A phenylalanine on a strand of the bacterial endoribonuclease YbeY marks the site considered here, where aromatic and aliphatic side chains lie among acidic ones. The binder is a miniprotein of 63 residues. All structures and effects described are computed predictions rather than measurements.

The target sequence is MKPIVNQVIAEPFQPLLHSFPFEPVVQAVLAQQGINKQVELSIVIDDDDYLRQLNLDYRGIDASTDVLSFPSNELDPDSNAEYIGDIIISYPTALRQAENSGHHVNNEITLLITHGVLHLLGYDHATPDEKDRMWKAQSEILKSLSCDLGRVPGEEADLG

The starting binder is MRYIRKDEFRERLRRAGPRVRILEAYRFENGRWLVFFVLNGEVLRVIISEEDFRELVEVARSQ

Here is the predicted structure of the unmutated complex.
């Protein structure tokens, strides 16, 4: 079942991402997680100032970040909800992280989407056990996508 | 910030005297909108049609 991925890409980044495989990346996360039902989510790509403002407004942290995830919060077992939430990514931060790690920015965006979708599905990394489970899932997904990174996924403290 | 479905959105928006402030609005290619907004002091998110978005804007302006 293909996901519905609502994309909102700020104009300066549209030519950089026109061929990026948003739906295949999300599908790989869903498949790895054994999710067979129709899923819908939003992915917003914008700049550092935008992410900083959202981070301040919704997390109380006046700092830019690479990704913010807003789960639907209505993933009740008795609900037929298909919408899982929103992922908001800073392209300039992703670019800097990719350059610092020695891989292409598209691989960084793939990581950030993977991380964001796992968050929307209820993963967290607040405890060592949660961190281990999330990173194992991320590693498997990135491997299935042949996504080569110059660093261990999750070394950045503020992935979403 | 809680996501609400479009039928809850419509019900709550049509109650007497809603106080509304739009925070973020993202228009999808299919004409629907993801909106972050405040309704009676509660910060919410919704995905709604173009028509419902126009209604939200009109309510926000009428305050």
């Amino acid at each position: 079942m293909k996901p519905i991925v609502n994309q909102v890409i700020a104009e300066p980044f549209q030519p950089l991402l026109h061929s990026f495989p948003f739906e295949p990346v999300v599908q790989a996360v869903l498949a790895q997680q054994g999710i067979n039902k129709q899923v819908e989510l939003s992915i917003v790509i914008d700049d550092d100032d935008y992410l900083r403002q959202l981070n301040l407004d919704y997390r109380g942290i006046d700092a830019s970040t690479d990704v913010l995830s807003f789960p639907s919060n209505e993933l009740d077992p008795d609900s037929n909800a298909e919408y899982i939430g929103d992922i908001i990514i800073s392209y300039p931060t992703a670019l800097r992280q990719a350059e610092n790690s020695g891989h292409h920015v598209n691989n960084e965006i793939t990581l950030l989407i993977t991380h964001g979708v796992l968050h929307l599905l209820g993963y967290d990394h607040a405890t060592p056990d949660e961190k281990d489970r999330m990173w194992k899932a991320q590693s498997e997904i990135l491997k299935s996508l042949s996504c080569d990174l110059g660093r261990v996924p999750g070394e950045e403290a503020d992935l979403g | 910030m809680r996501y609400i479905r479009k039928d809850e959105f419509r019900e709550r928006l049509r109650r007497a005297g809603p106080r509304v402030r739009i925070l973020e609005a993202y228009r999808f290619e299919n004409g629907r909108w993801l909106v972050f907004f405040v309704l009676n002091g509660e910060v919410l998110r919704v995905i709604i049609s173009e028509e419902d978005f126009r209604e939200l804007v009109e309510v926000a302006r009428s305050q």

The binder presents three strands to the site. Its Arg45 lies against that phenylalanine, the target's Phe70, and forms a salt bridge with the target's Asp86. Each candidate is made from, and compared with, the working design, meaning the best so far.

The first candidate combines Arg5Thr, Glu24Leu and Ile47Val. Arg5 grazes the target's Glu74, Ile47 rests on its Tyr83, and Glu24 lies against its helical Tyr50 and Leu54, hydrogen bonding to the tyrosine. The variant is predicted to be a stronger binder, and all three replacements are carried forward. Thr5 and Val47 keep the old contacts, Leu24 keeps the packing without the hydrogen bond, and the binder's Tyr26 switches its hydrogen bond from the target's Tyr50 to Asp46. Leucine plausibly suits this nonpolar patch better than a carboxylate, although no replacement can be credited individually.

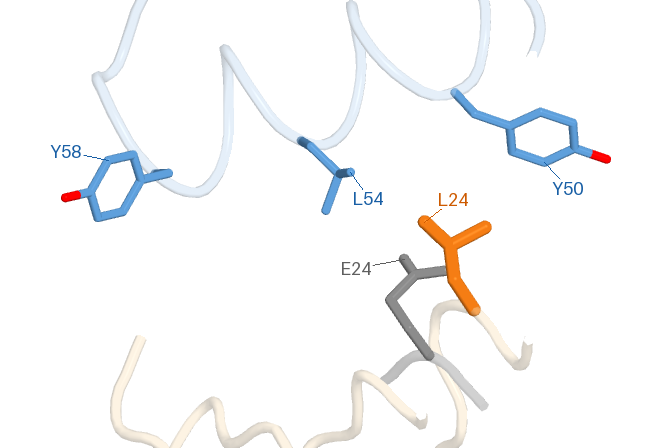
Glu24Leu beside Tyr50, Leu54 and Tyr58, with the old side chain gray, the new one orange and target residues blue. Dashes in these pictures mark polar contacts in a single prediction; some don't hold up in repeat predictions, and the text doesn't count them.

Leu34Phe alters a second-strand residue that lies against the target's Asp86. Introduced into this binder, it is a large setback for predicted binding. No reliable bound arrangement emerges, perhaps because the rigid ring needs more room than the leucine occupies.

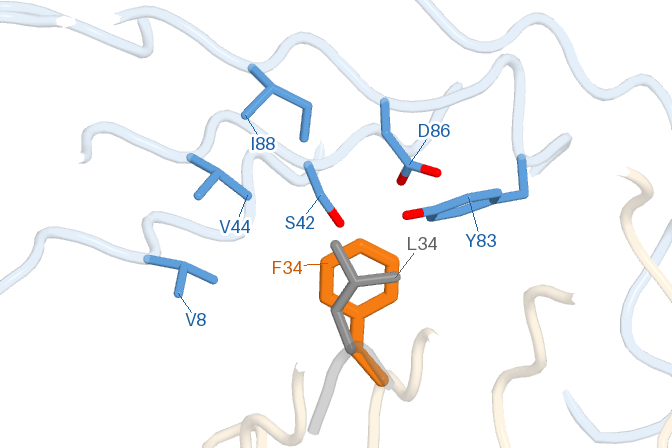
Leu34Phe amid the target's Val8, Ser42, Val44, Tyr83, Asp86 and Ile88.

Phe28Asn is next paired with Asn40Asp. Phe28, on the first strand, covers the target's Asn6, Gln7, Val8 and Ser42, while the loop residue Asn40 has no lasting contact. This variant is dropped, as it is expected to bind far worse. Its placement is uncertain, and loss of the broad nonpolar ring is the likelier cause, though the pairing leaves this open.

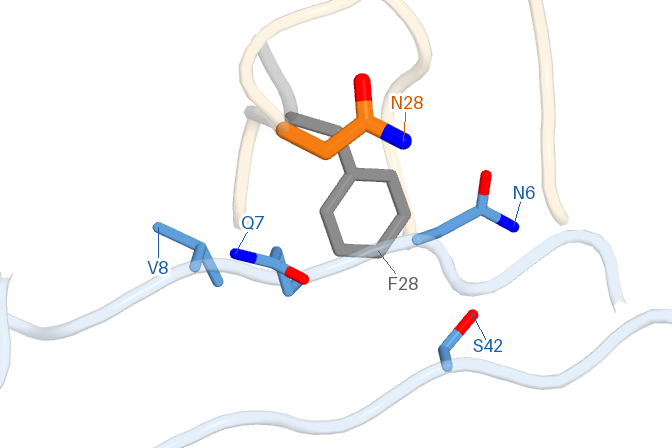
Phe28Asn overlaid on the working design, near the target's Asn6, Gln7, Val8 and Ser42.

Asn30Asp and Glu55Arg follow. The loop residue Asn30 hydrogen bonds to the target's Asn6, and Glu55, on the second helix, makes no regular contact. For this pair, predicted binding is higher, and both join the working design. Asp30 only brushes Asn6, Arg55 stays clear of the interface, and the binder's Phe28 loses touch with Gln7, so the contacts do not explain the gain.

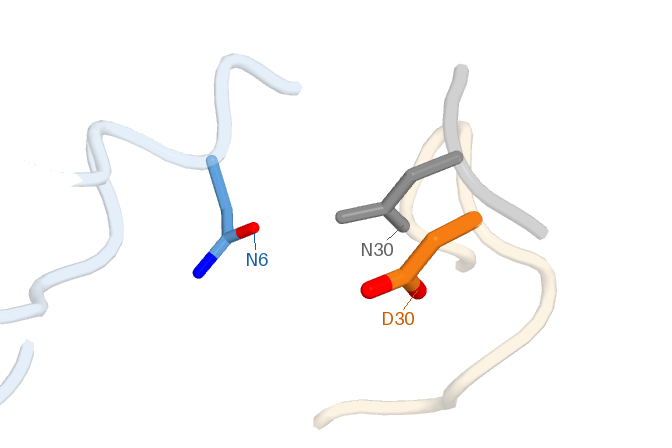
Asn30Asp beside the target's Asn6.

Val43Phe changes a third-strand residue that by now has no steady partner on the target. It yields a stronger binder in the prediction and is retained. The new ring rests against the target's helical Asp57, and probably helps by spanning a gap that valine is too short to fill.

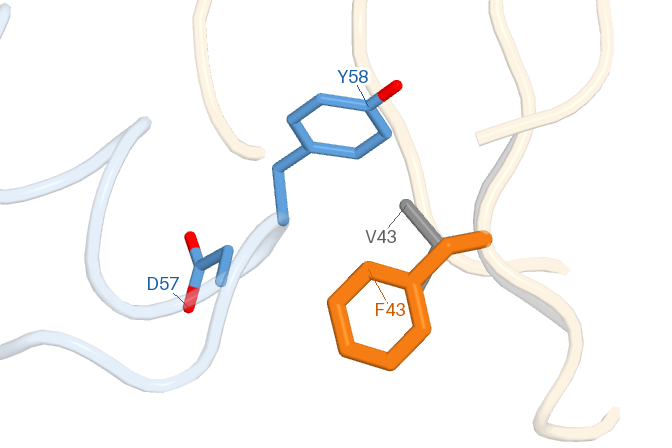
Val43Phe with the target's Asp57 and Tyr58.

The next candidate carries Arg27Leu and Phe28Tyr. Arg27 only skims the target's Val8, whereas Phe28 sits on Asn6, Val8 and Ser42. Together the replacements are a severe setback for modelled binding. The complex cannot be placed with confidence, and this candidate alone cannot separate the lost charge from the added hydroxyl.

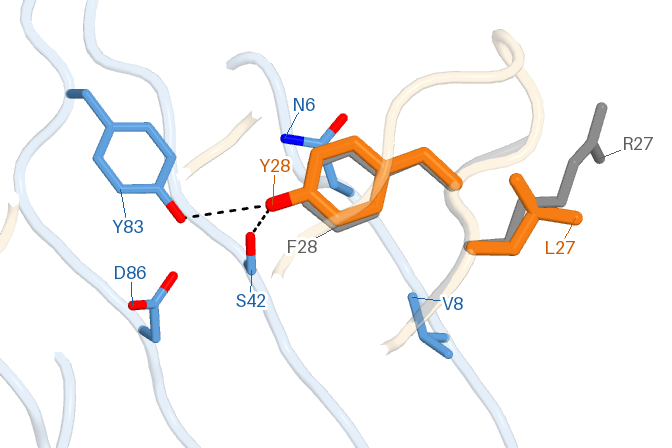
Phe28Tyr and Arg27Leu near the target's Asn6, Val8, Ser42, Tyr83 and Asp86.

Phe28Pro replaces that same ring over the target's Asn6, Val8 and Ser42. The variant is set aside, with far worse binding predicted. It has no dependable pose. Proline removes the aromatic surface and also a backbone amide hydrogen, so both the packing and the strand itself may suffer.

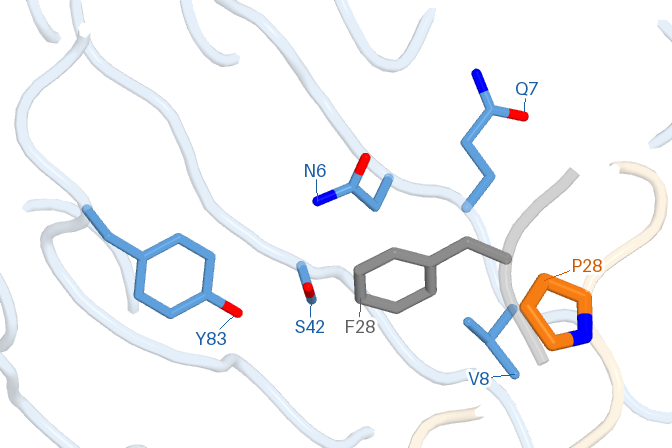
Phe28Pro near the target's Asn6, Gln7, Val8, Ser42 and Tyr83.

Arg2Met comes with Tyr26Gln. Arg2 has no consistent contact, while Tyr26 lies on the target's Val8 and Val44 and hydrogen bonds to Asp46. Here computed binding is much lower. Met2 remains unengaged, and Gln26 keeps Val8 but gives up Val44 and trades Asp46 for Tyr50. New contacts elsewhere, including a salt bridge from the binder's Lys6 to the target's Asp78, do not compensate. The valines seem to need a ring over them, although Arg2Met may contribute.

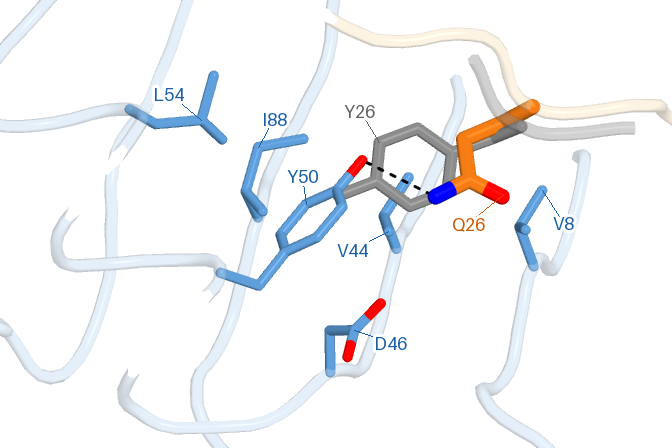
Tyr26Gln among the target's Val8, Val44, Asp46, Tyr50, Leu54 and Ile88.

Tyr3Phe and Tyr26Trp are then combined. Tyr3, in a loop, rests on the target's Ser72 and Tyr83, and Tyr26 engages Val8, Val44 and Asp46. The variant is predicted to be about as effective a binder as the working design, which stays unchanged. Phe3 adds contact with Glu74, and Trp26 preserves the tyrosine's contacts while also reaching Ile88. Both positions appear to accept another aromatic, with the indole NH able to stand in for the hydroxyl at 26.

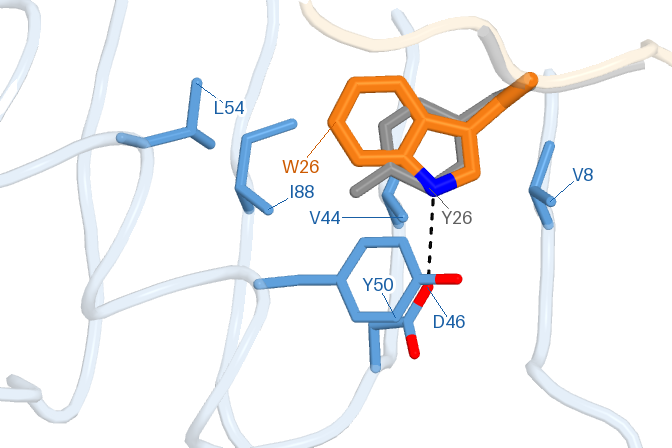
Tyr26Trp among the target's Val8, Val44, Asp46, Tyr50, Leu54 and Ile88.

Arg2Ser, Phe36Leu and Arg45Met arrive together. Arg2 is unengaged, and Phe36 nestles against the target's Leu54, Phe70 and Ile88. Arg45 lies on Phe70, hydrogen bonds to Ser72 and the backbone of Phe70 and Pro71, and pairs with Asp86. The combination is a major setback for predicted binding and is discarded. No trustworthy complex results. Methionine cannot reproduce the arginine's polar network and leucine offers less surface than phenylalanine, so either could be responsible.

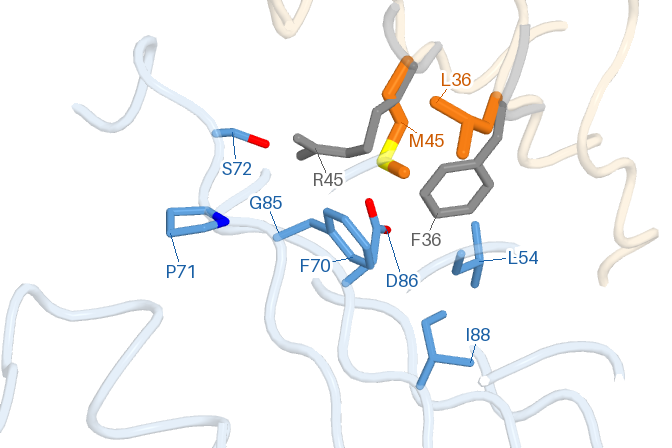
Arg45Met and Phe36Leu overlaid on the working design, near the target's Leu54, Phe70, Pro71, Ser72, Asp86 and Ile88.

Leu34Phe returns in the updated working design, where the leucine still touches the target's Asp86. It is dropped again, being expected to bind far worse. The pose is once more unresolved, which supports the idea that space here is limited.

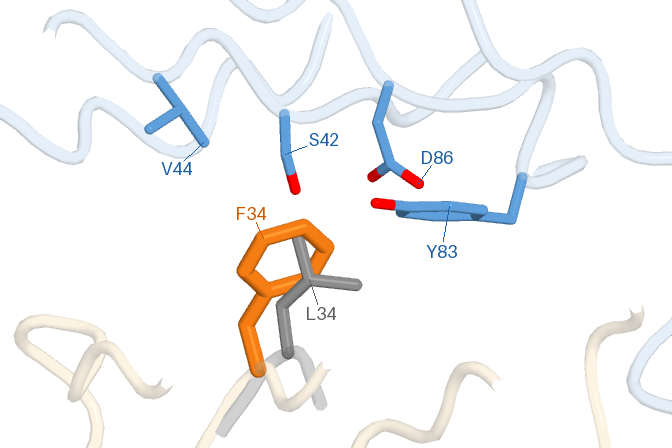
Leu34Phe with the target's Ser42, Val44, Tyr83 and Asp86.

Arg27Tyr changes a residue at the margin of the target's Val8. For this replacement, predicted binding is lower, and the arginine stays. Tyr27 touches Val8 just as lightly. The binder's Lys6 gains a salt bridge to the target's Asp78, but its Asp30 approaches the like-charged Glu40 of the target. That repulsion, or the loss of positive charge near an acidic site, may account for the decline.

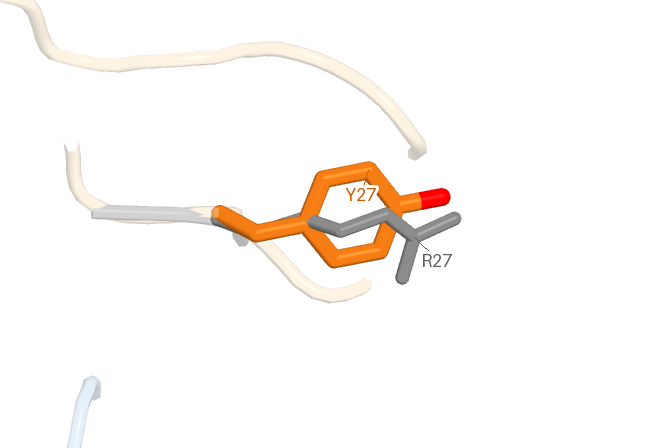
Arg27Tyr, with no target residue close enough to be drawn.

Tyr3Lys replaces the ring that rests on the target's Ser72 and Tyr83. The result is a weaker binder in the model and is not kept. Lys3 retains both contacts and adds a salt bridge to Glu74, while the binder's Arg45 loses its hydrogen bond to Ser72. An ion pair between loops is apparently a poor exchange for aromatic packing.

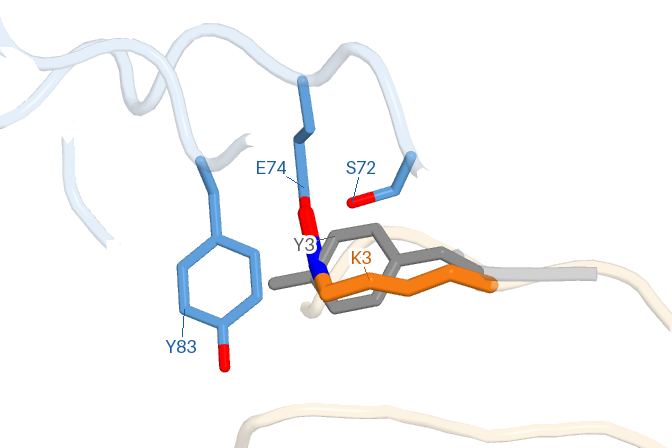
Tyr3Lys with the target's Ser72, Glu74 and Tyr83.

Phe28Tyr is now made alone, at the ring covering the target's Asn6, Val8 and Ser42. It is a large setback for computed binding and is rejected. Tyr28 touches the same residues, so the contacts offer no explanation, though the hydroxyl may be crowded or poorly solvated. This replacement could by itself account for the earlier loss alongside Arg27Leu.

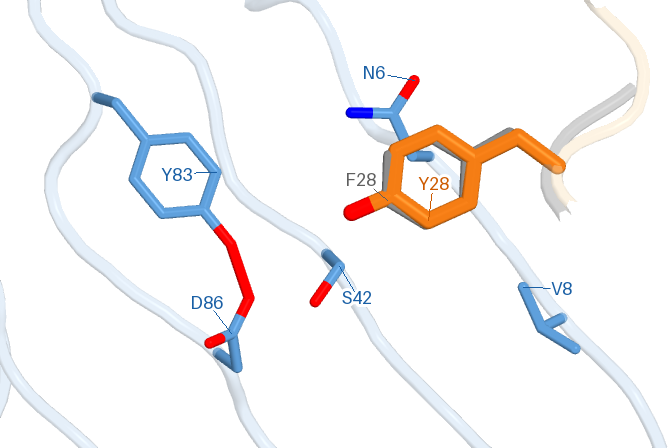
Phe28Tyr near the target's Asn6, Val8, Ser42, Tyr83 and Asp86.

Another candidate joins Leu24Arg, Phe28Asp and Arg61Glu. Leu24 lies on the target's Tyr50 and Leu54, Phe28 on its Asn6, Val8 and Ser42, and the helical Arg61 has no stable contact. The variant is abandoned, with much poorer binding predicted. No credible pose is found. Charges now occupy two nonpolar packing positions, a likely cause, though the individual effects are unknown.

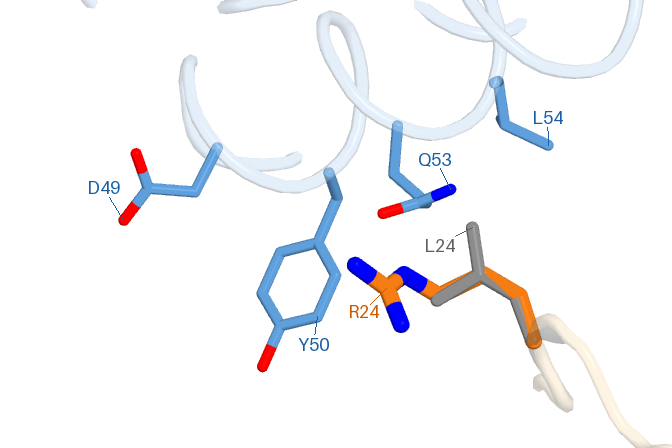
Leu24Arg overlaid on the working design, beside the target's Asp49, Tyr50, Gln53 and Leu54.

Leu23Ile, Arg27Lys and Arg32Tyr are also tried together. Leu23 and Arg27 lightly touch the target's Asp57 and Val8, respectively, and Arg32 forms a salt bridge with its Glu40. For this set, modelled binding is far lower, and none is adopted. The binder's position is uncertain. Loss of the salt bridge is the natural suspect, since the other replacements are conservative, but it is not tested alone.

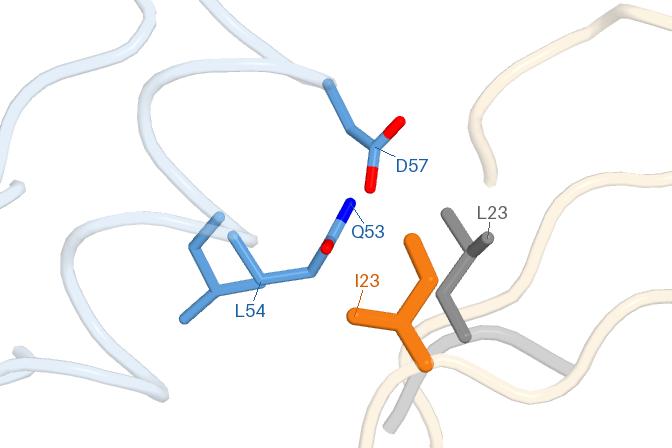
Leu23Ile near the target's Gln53, Leu54 and Asp57.

The best design overall is therefore the one completed by Val43Phe, which also carries Arg5Thr, Glu24Leu, Asn30Asp, Ile47Val and Glu55Arg. It is predicted to bind far better than the start, with a confidently modelled interface.

Its sequence is MRYITKDEFRERLRRAGPRVRILLAYRFEDGRWLVFFVLNGEFLRVVISEEDFRRLVEVARSQ

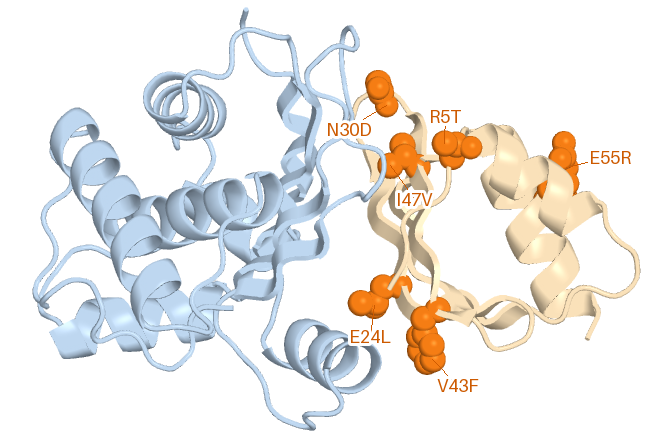
The final complex, with the target pale blue, the binder pale orange and side chains that differ from the start as orange spheres.

Against this target, the predictions favor a largely aromatic binding face supported by arginines. Binder position 28 calls for phenylalanine over the target's Asn6, Val8 and Ser42. Position 26 suits an aromatic hydrogen-bond donor that covers Val8 and Val44 and reaches Asp46, position 3 a ring against Ser72 and Tyr83, and position 43 a phenylalanine extending to Asp57. The favored design also places Leu24 on the target's Tyr50 and Leu54, Phe36 on Leu54, Phe70 and Ile88, and Val47 on Tyr83, while Arg45 and Arg32 pair with the target's Asp86 and Glu40, although these positions are varied only in combination. The predictions argue against phenylalanine in place of Leu34, tyrosine at 27, any departure from Phe28, and trading interface rings for polar or charged side chains, even where a new hydrogen bond or salt bridge forms.